Designing a minibinder against a bacterial DUF86 domain-containing protein

The target, a DUF86 domain-containing protein: MNKNILLYLNDILESIALVEQYVSGVKEEDFSRDKEKQDSVIRRLMIIGEAATRVPKEIRALSPDTQWRAIIGFRNVVIHEYAGVSMGRVWEIVEQELPPLKSQLTTLLSAVSSMAEGKGKSASGT

The starting binder: MSSSGSAAERRRRALFWLLLLLRAGEEELRELLRAYGYSEDEIEEIARTGRIPEEKAERLARVFEEWQRSDEAQ

Predicted complex (target, then binder):
Amino acid sequence: MNKNILLYLNDILESIALVEQYVSGVKEEDFSRDKEKQDSVIRRLMIIGEAATRVPKEIRALSPDTQWRAIIGFRNVVIHEYAGVSMGRVWEIVEQELPPLKSQLTTLLSAVSSMAEGKGKSASGT
Amino acid sequence: MSSSGSAAERRRRALFWLLLLLRAGEEELRELLRAYGYSEDEIEEIARTGRIPEEKAERLARVFEEWQRSDEAQ
């Protein structure tokens, strides 16, 4: 087990938590006018995408409901949406896509952590 | 369970990501759509407008979901 996998998964979860802090109590119209929050959210989404590229396919397969190709594409998606349009689509990622991702990767982190400790035993011998 | 697990919600999310990845220039996805019979003009119209006709929505969502899983499941 590559011990860096836990770091990558944790980087994703920490970045989601930071986005949640940045937009706590914020409405979409406020976000659209707040360049500093937009930049902060964009940075976190790019970090999520980069960390996702480093999660091996066998680990991704443990969370098959996670939209890994879309997440890995966050860098290109946010660059295109940030450069030419309002932040409405970035906001939709924050509002609609990050909550299920947080849940899925919280579960995945627990599963991977159990494998690293050996307490998961060979249940994965399915 | 009305938000993230419903069939309608999964379709909505698939189409959302399909649109964003097409706009970002994901060539593999464009090639897949062309292989499924979508013309370059149709693909560009979808990417440009962000609108998917209701009669095409189910098929496009299914194509995207299969593509999404093809590299990760294997």

Every structure here, and every gain, loss or tie, is a computational estimate rather than a measurement.

Mutant 1. R12M+L21Y+E28Q leaves the design a weaker binder, by prediction, than the starting sequence, which stays the baseline. The binder's Arg12 (helix 1) and Glu28 (helix 2) form salt bridges with the target's Glu92 and Arg69, and their neutral replacements cannot. Tyrosine also adds bulk where Leu21 only grazes the target. The mutant has no reliable pose, and the three changes cannot be judged separately.

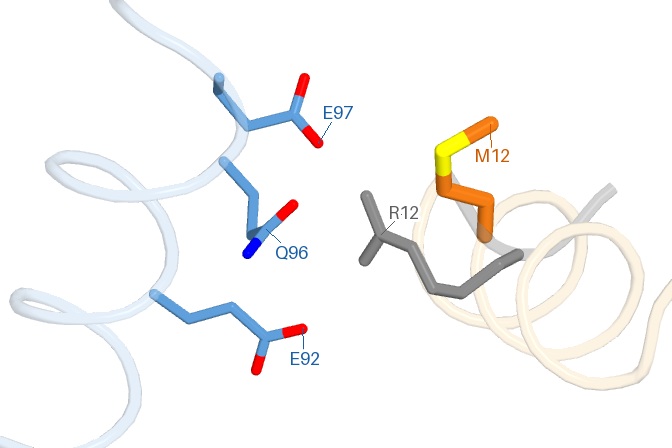
R12M overlaid on the baseline pose near the target's Glu92, Gln96 and Glu97, with the old side chain gray, the new one orange and target residues blue. Dashes in these pictures mark polar contacts in a single prediction; some don't hold up in repeat predictions, and the text doesn't count them.

Mutant 2. Carrying E28D, the binder is about unchanged in predicted binding, and the baseline stays. The shorter aspartate still pairs with the target's Arg69, suggesting that charge matters more here than reach. Elsewhere, the binder's Glu26 gains a hydrogen bond to the target's Asn76, while its Asp71 loses a salt bridge to that same Arg69.

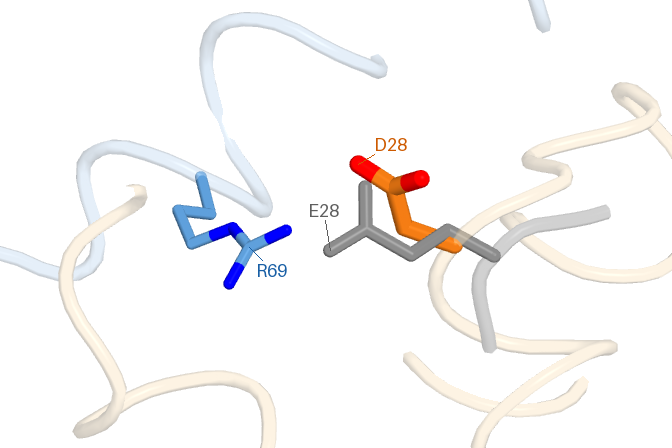
E28D beside the target's Arg69.

Mutant 3. W17D+G50S+Q68Y likely binds more loosely in the model and is dropped. The binder's Trp17, on helix 1, rests against the target's Ala70, Phe74, Ile93 and Glu97 and hydrogen-bonds to Gln67 and Glu97. Aspartate would put a negative charge on this partly greasy patch, beside another acid. That is a plausible cause, but the binder also loses Gln68, which hydrogen-bonds from helix 4 to the backbone of the target's Arg69, and a flexible loop glycine. No trustworthy pose emerges.

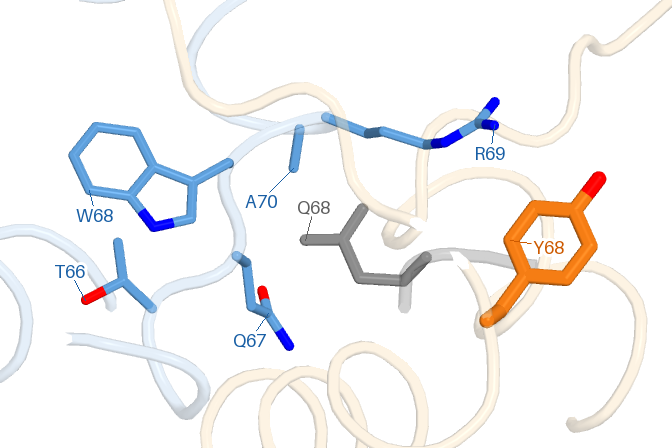
Q68Y overlaid on the baseline pose near the target's Thr66 through Ala70.

Mutant 4. After W17P+A24N+W67F, predicted binding deteriorates, so the baseline stands. Proline removes the binder's Trp17 ring and tends to break helices. The other changes put a polar group where Ala24 meets the target's Asn76 and Val77, and shrink the binder's Trp67, which lies against the target's Arg69. Without a dependable pose, any of these could be responsible.

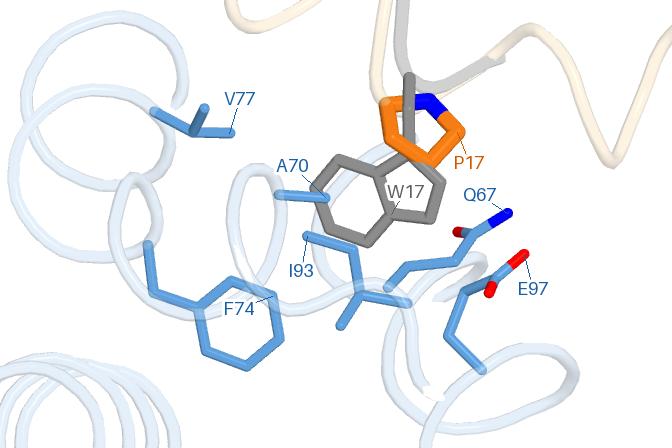
W17P overlaid on the baseline pose among the target's Gln67, Ala70, Phe74, Val77, Ile93 and Glu97.

Mutant 5. When you put R23E into the binder, its predicted affinity rises, and this becomes the baseline. The binder's Arg23, on helix 1, pairs with the target's Glu81 but sits close to the like-charged Arg89. Glutamate gives up the old pairing and bridges to Arg89, apparently turning repulsion into attraction. Nearby, the binder's Leu20 shifts from the target's Val77 to Phe74, Leu21 settles against Ala70, and Trp17 against Gln67.

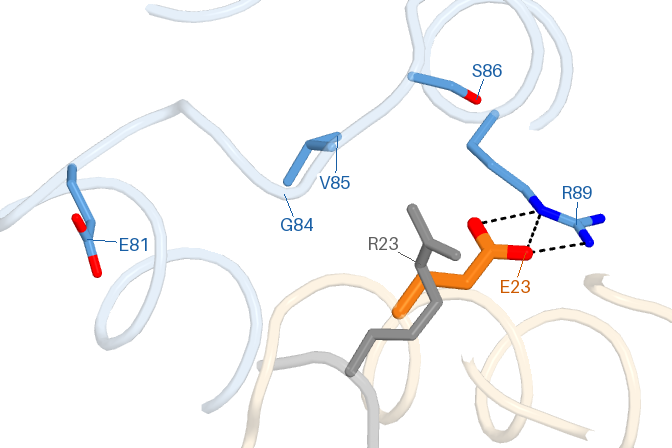
R23E with the target's Glu81, Gly84, Val85, Ser86 and Arg89.

Mutant 6. For F16Y+E26K+E72Y, the computed verdict is strongly detrimental, and the changes are discarded. The binder's Phe16, on helix 1, lies against the target's Arg89, Glu92, Ile93 and Glu97, where an added hydroxyl may not fit. The binder also reverses the charge of loop residue Glu26, beside the target's Val77, and replaces Glu72, which makes only glancing contact from helix 4. The pose is too uncertain to separate these effects.

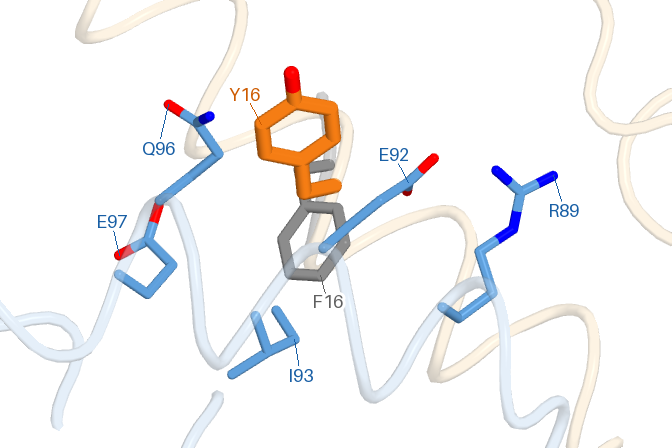
F16Y with the target's Arg89, Glu92, Ile93, Gln96 and Glu97.

Mutant 7. R13H+L21E+E23R leaves a much weaker predicted binder, and the baseline is kept. All three changes fall on helix 1. Histidine is a poor substitute in Arg13's salt bridge to the target's Glu97, glutamate brings charge to Leu21's contact with the target's Ala70 and Gly73, and E23R undoes mutant 5. Each could hurt, and there is no convincing pose to inspect.

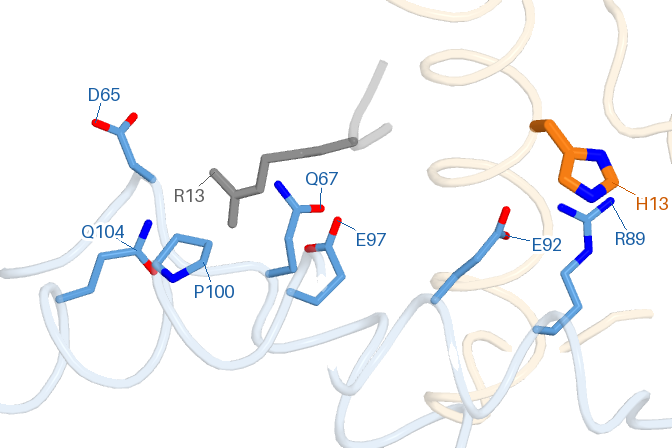
R13H overlaid on the baseline pose, with target residues including Asp65, Gln67, Glu97 and Pro100.

Mutant 8. Carrying F16L+V63I+Q68N, the binder is greatly improved in predicted binding and becomes the baseline. Its Leu16 keeps the contacts with the target's Glu92 and Ile93 using a smaller side chain. Its Asn68, shorter than glutamine, preserves the hydrogen bonds to the target's Gln67 and the backbone of Arg69 and Ala70. Position 63, on helix 4, has no lasting target contact either way. The binder's Leu21 now reaches the target's Phe74, and Glu23 hydrogen-bonds to the backbone of Ser86. Smaller residues may let the helices seat better, but no single change can take the credit.

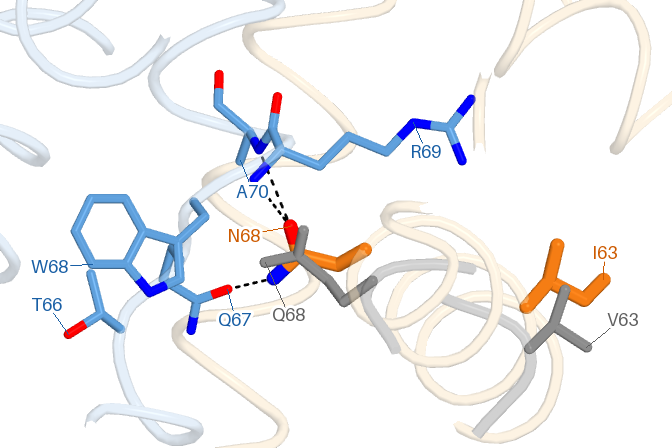
Q68N and V63I, with the target's Thr66 through Ala70.

Mutant 9. K56L likely binds more loosely in the model and is not kept. Neither side chain at this helix 4 position holds onto the target, so direct contacts do not explain the result. The effect may be indirect: although the binder's Ala24 gains the target's Asn76, its Arg10 loses a salt bridge to Asp65, Leu21 leaves Phe74, and Glu26 leaves Val77.

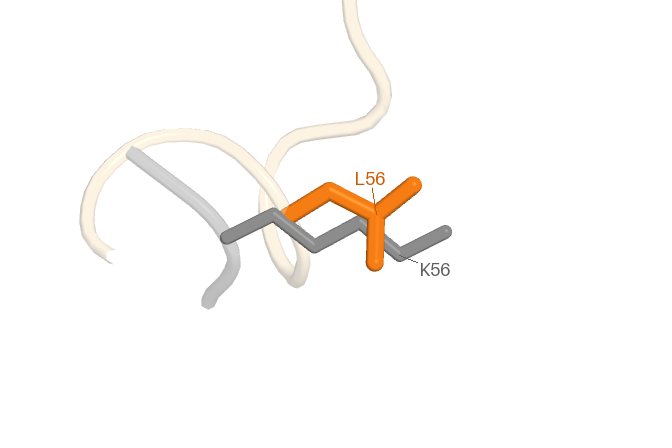
K56L, with no target residue near enough to draw.

Mutant 10. After E28I, predicted binding deteriorates, and the baseline holds. Isoleucine merely brushes the target's Arg69, where glutamate forms a salt bridge. The binder's Glu23 also loses the target's Ser86, and its Trp67 loses Ala70. With aspartate tolerated in mutant 2, this single change suggests that position 28 needs a negative charge.

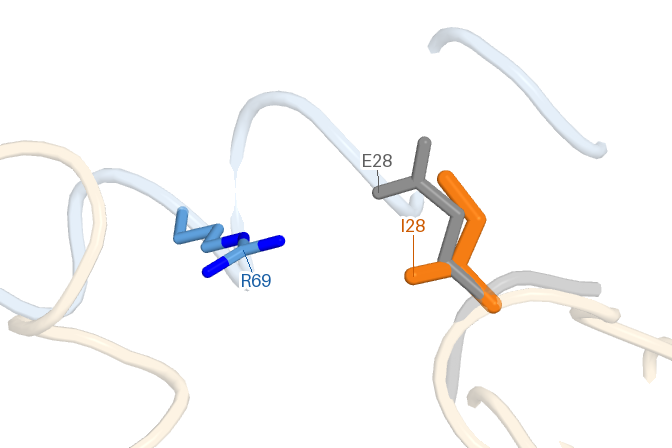
E28I beside the target's Arg69.

Mutant 11. When you put L20V+E28D+W67F into the binder, predicted affinity falls, so none is adopted. Its Val20 still touches the target's Phe74 and Ile93 and adds Arg89, and Asp28 keeps its salt bridge. Its Phe67 stays on the target's Arg69 but no longer reaches Ala70, and the bridge from the binder's Arg10 to Asp65 disappears. Since E28D alone was neutral on an earlier baseline, the two smaller hydrophobic residues are the likelier causes.

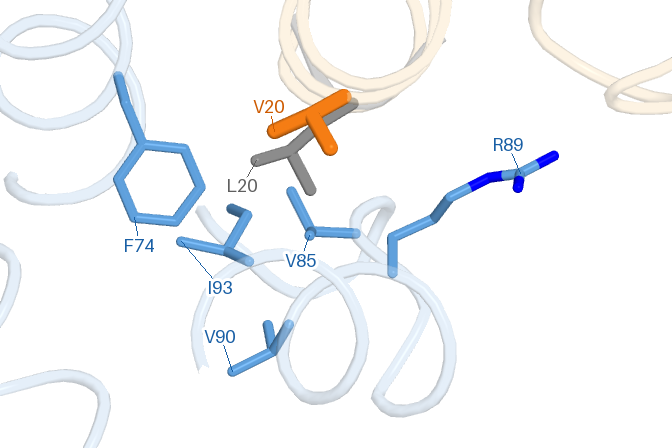
L20V among the target's Phe74, Val85, Arg89, Val90 and Ile93.

Mutant 12. For R13Q+L16W+W67I, the computed verdict is strongly detrimental, and the baseline remains. The binder's Gln13 reduces the salt bridge with the target's Glu97 to a hydrogen bond, and Ile67 loses both Ala70 and a backbone hydrogen bond to the target's Arg69. Trp16 gains a hydrogen bond to the target's Glu92, yet the binder's Leu19, Leu21 and Glu23 lose contacts with Arg89, Phe74 and Ser86. The large ring may displace helix 1, though this mutant cannot isolate that effect.

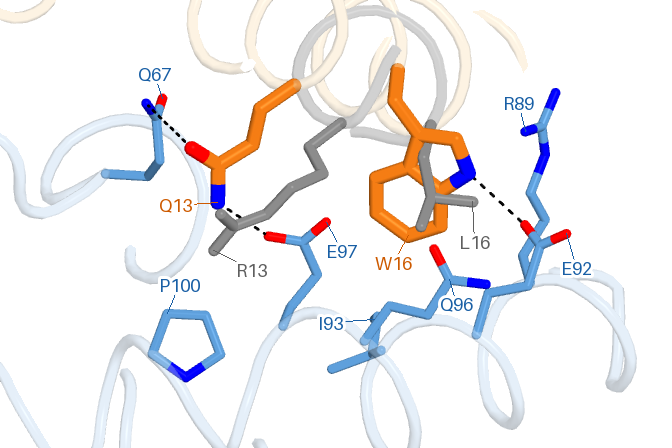
L16W and R13Q, with target residues including Glu92, Ile93, Glu97 and Pro100.

Mutant 13. A14L+E26N+F64M leaves a stronger predicted binder, which becomes the baseline. On helix 1, the binder's Leu14 reaches the target's Gln67, where alanine had no steady contact. In the loop, Asn26 stays against the target's Val77 and hydrogen-bonds to the backbone of Gly73, which its amide can do as a donor. On helix 4, Met64 touches the target's Ala70 more lightly than phenylalanine did. The binder's own Arg69 gains a salt bridge to the target's Asp65, while Trp17 and Glu23 lose hydrogen bonds to Glu97 and Ser86. The gain belongs to the set as a whole.

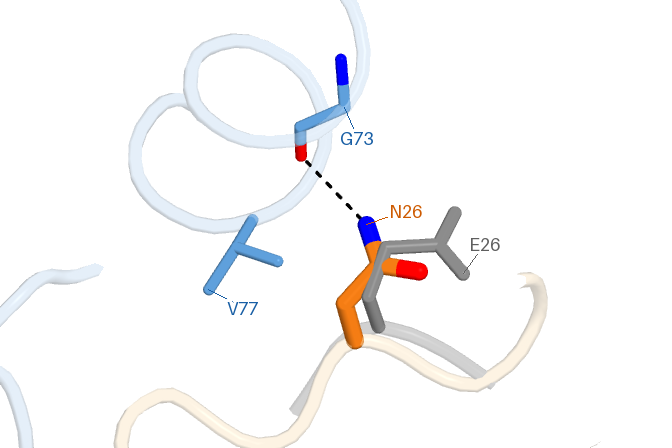
E26N beside the target's Gly73 and Val77.

Mutant 14. Carrying E72A, the binder is essentially unchanged in predicted binding, and the baseline stays. Its Glu72 rests on the target's Ala61, a contact alanine gives up, while Trp17 regains its hydrogen bond to the target's Glu97. The glutamate appears dispensable.

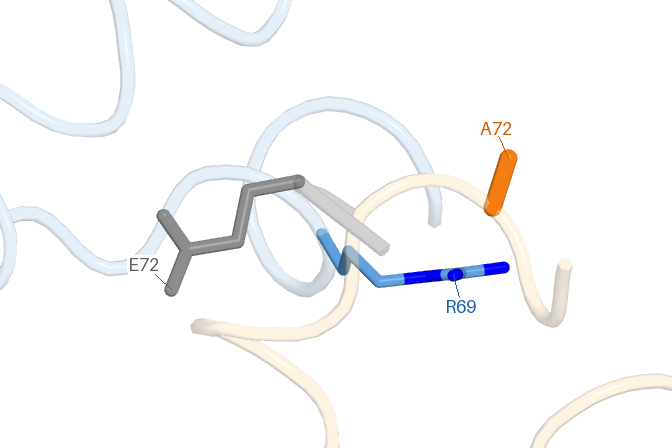
E72A, with the baseline binder overlaid on the new pose and the target's Arg69 drawn.

Mutant 15. L18F+R62A+E72A likely binds more loosely in the model and is set aside. Binder positions 18 and 62 have no steady target contact before or after, and Ala72 now touches the target's Arg60. The binder's Leu16 and Gly50 lose the target's Arg89, though Glu23 gains Val85 and Ser86. Because E72A alone was neutral, the other two changes are suspect, perhaps through the binder's own folding.

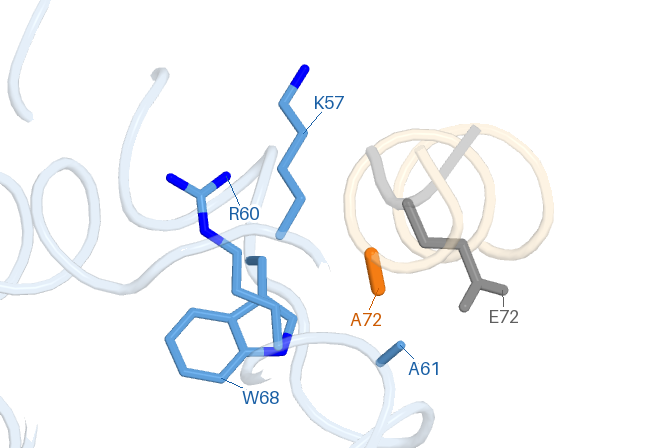
E72A with the target's Lys57, Arg60, Ala61 and Trp68.

Mutant 16. After L14A+E23R+N68Q, predicted binding deteriorates sharply, and the baseline is retained. Each change restores a starting residue. The binder gives up the leucine against the target's Gln67, again faces Arg89 with a positive charge, and lengthens the amide that hydrogen-bonds to the target's backbone. No reliable pose remains, and only position 23 has been tested alone.

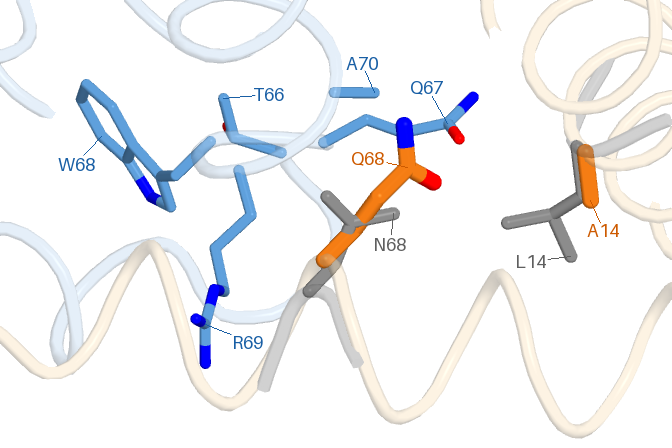
N68Q and L14A overlaid on the baseline pose near the target's Thr66 through Ala70.

The best design is mutant 13, which carries A14L+F16L+R23E+E26N+V63I+F64M+Q68N. It has a confidently modelled interface and is predicted to bind far better than the start.

Its sequence: MSSSGSAAERRRRLLLWLLLLLEAGNEELRELLRAYGYSEDEIEEIARTGRIPEEKAERLARIMEEWNRSDEAQ

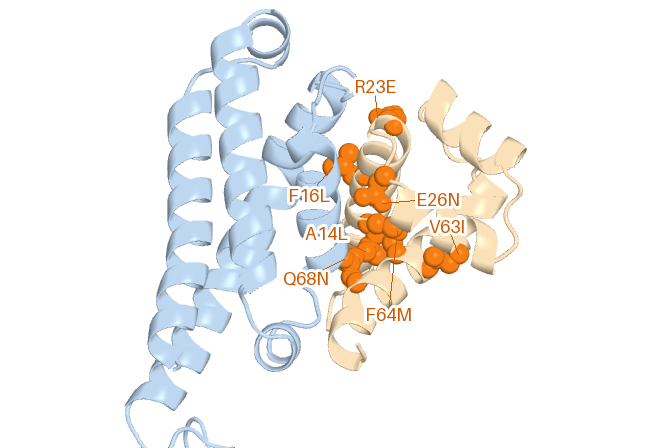
The final complex, with the target pale blue, the binder pale orange and side chains that differ from the start as orange spheres.

The predictions favor a hydrophobic face on binder helix 1, with Trp17, Leu20 and Leu21 covering the target's Ala70, Phe74 and Ile93. They also favor leucine at binder positions 14 and 16, tryptophan at 67, and asparagine at 26 and 68 for hydrogen bonds to the target's backbone, although these preferences come from combined changes.

The clearest predicted preferences concern charge: glutamate at binder position 23 for the target's Arg89, and either acid at 28 for the target's Arg69. The favored design also keeps Arg13 opposite the target's Glu97. The predictions argue against arginine at 23, a hydrophobic residue at 28 and, less firmly, aromatic bulk at 16 or loss of either tryptophan. Binder position 72 tolerates alanine, but changes away from the interface, such as K56L, can still weaken predicted binding.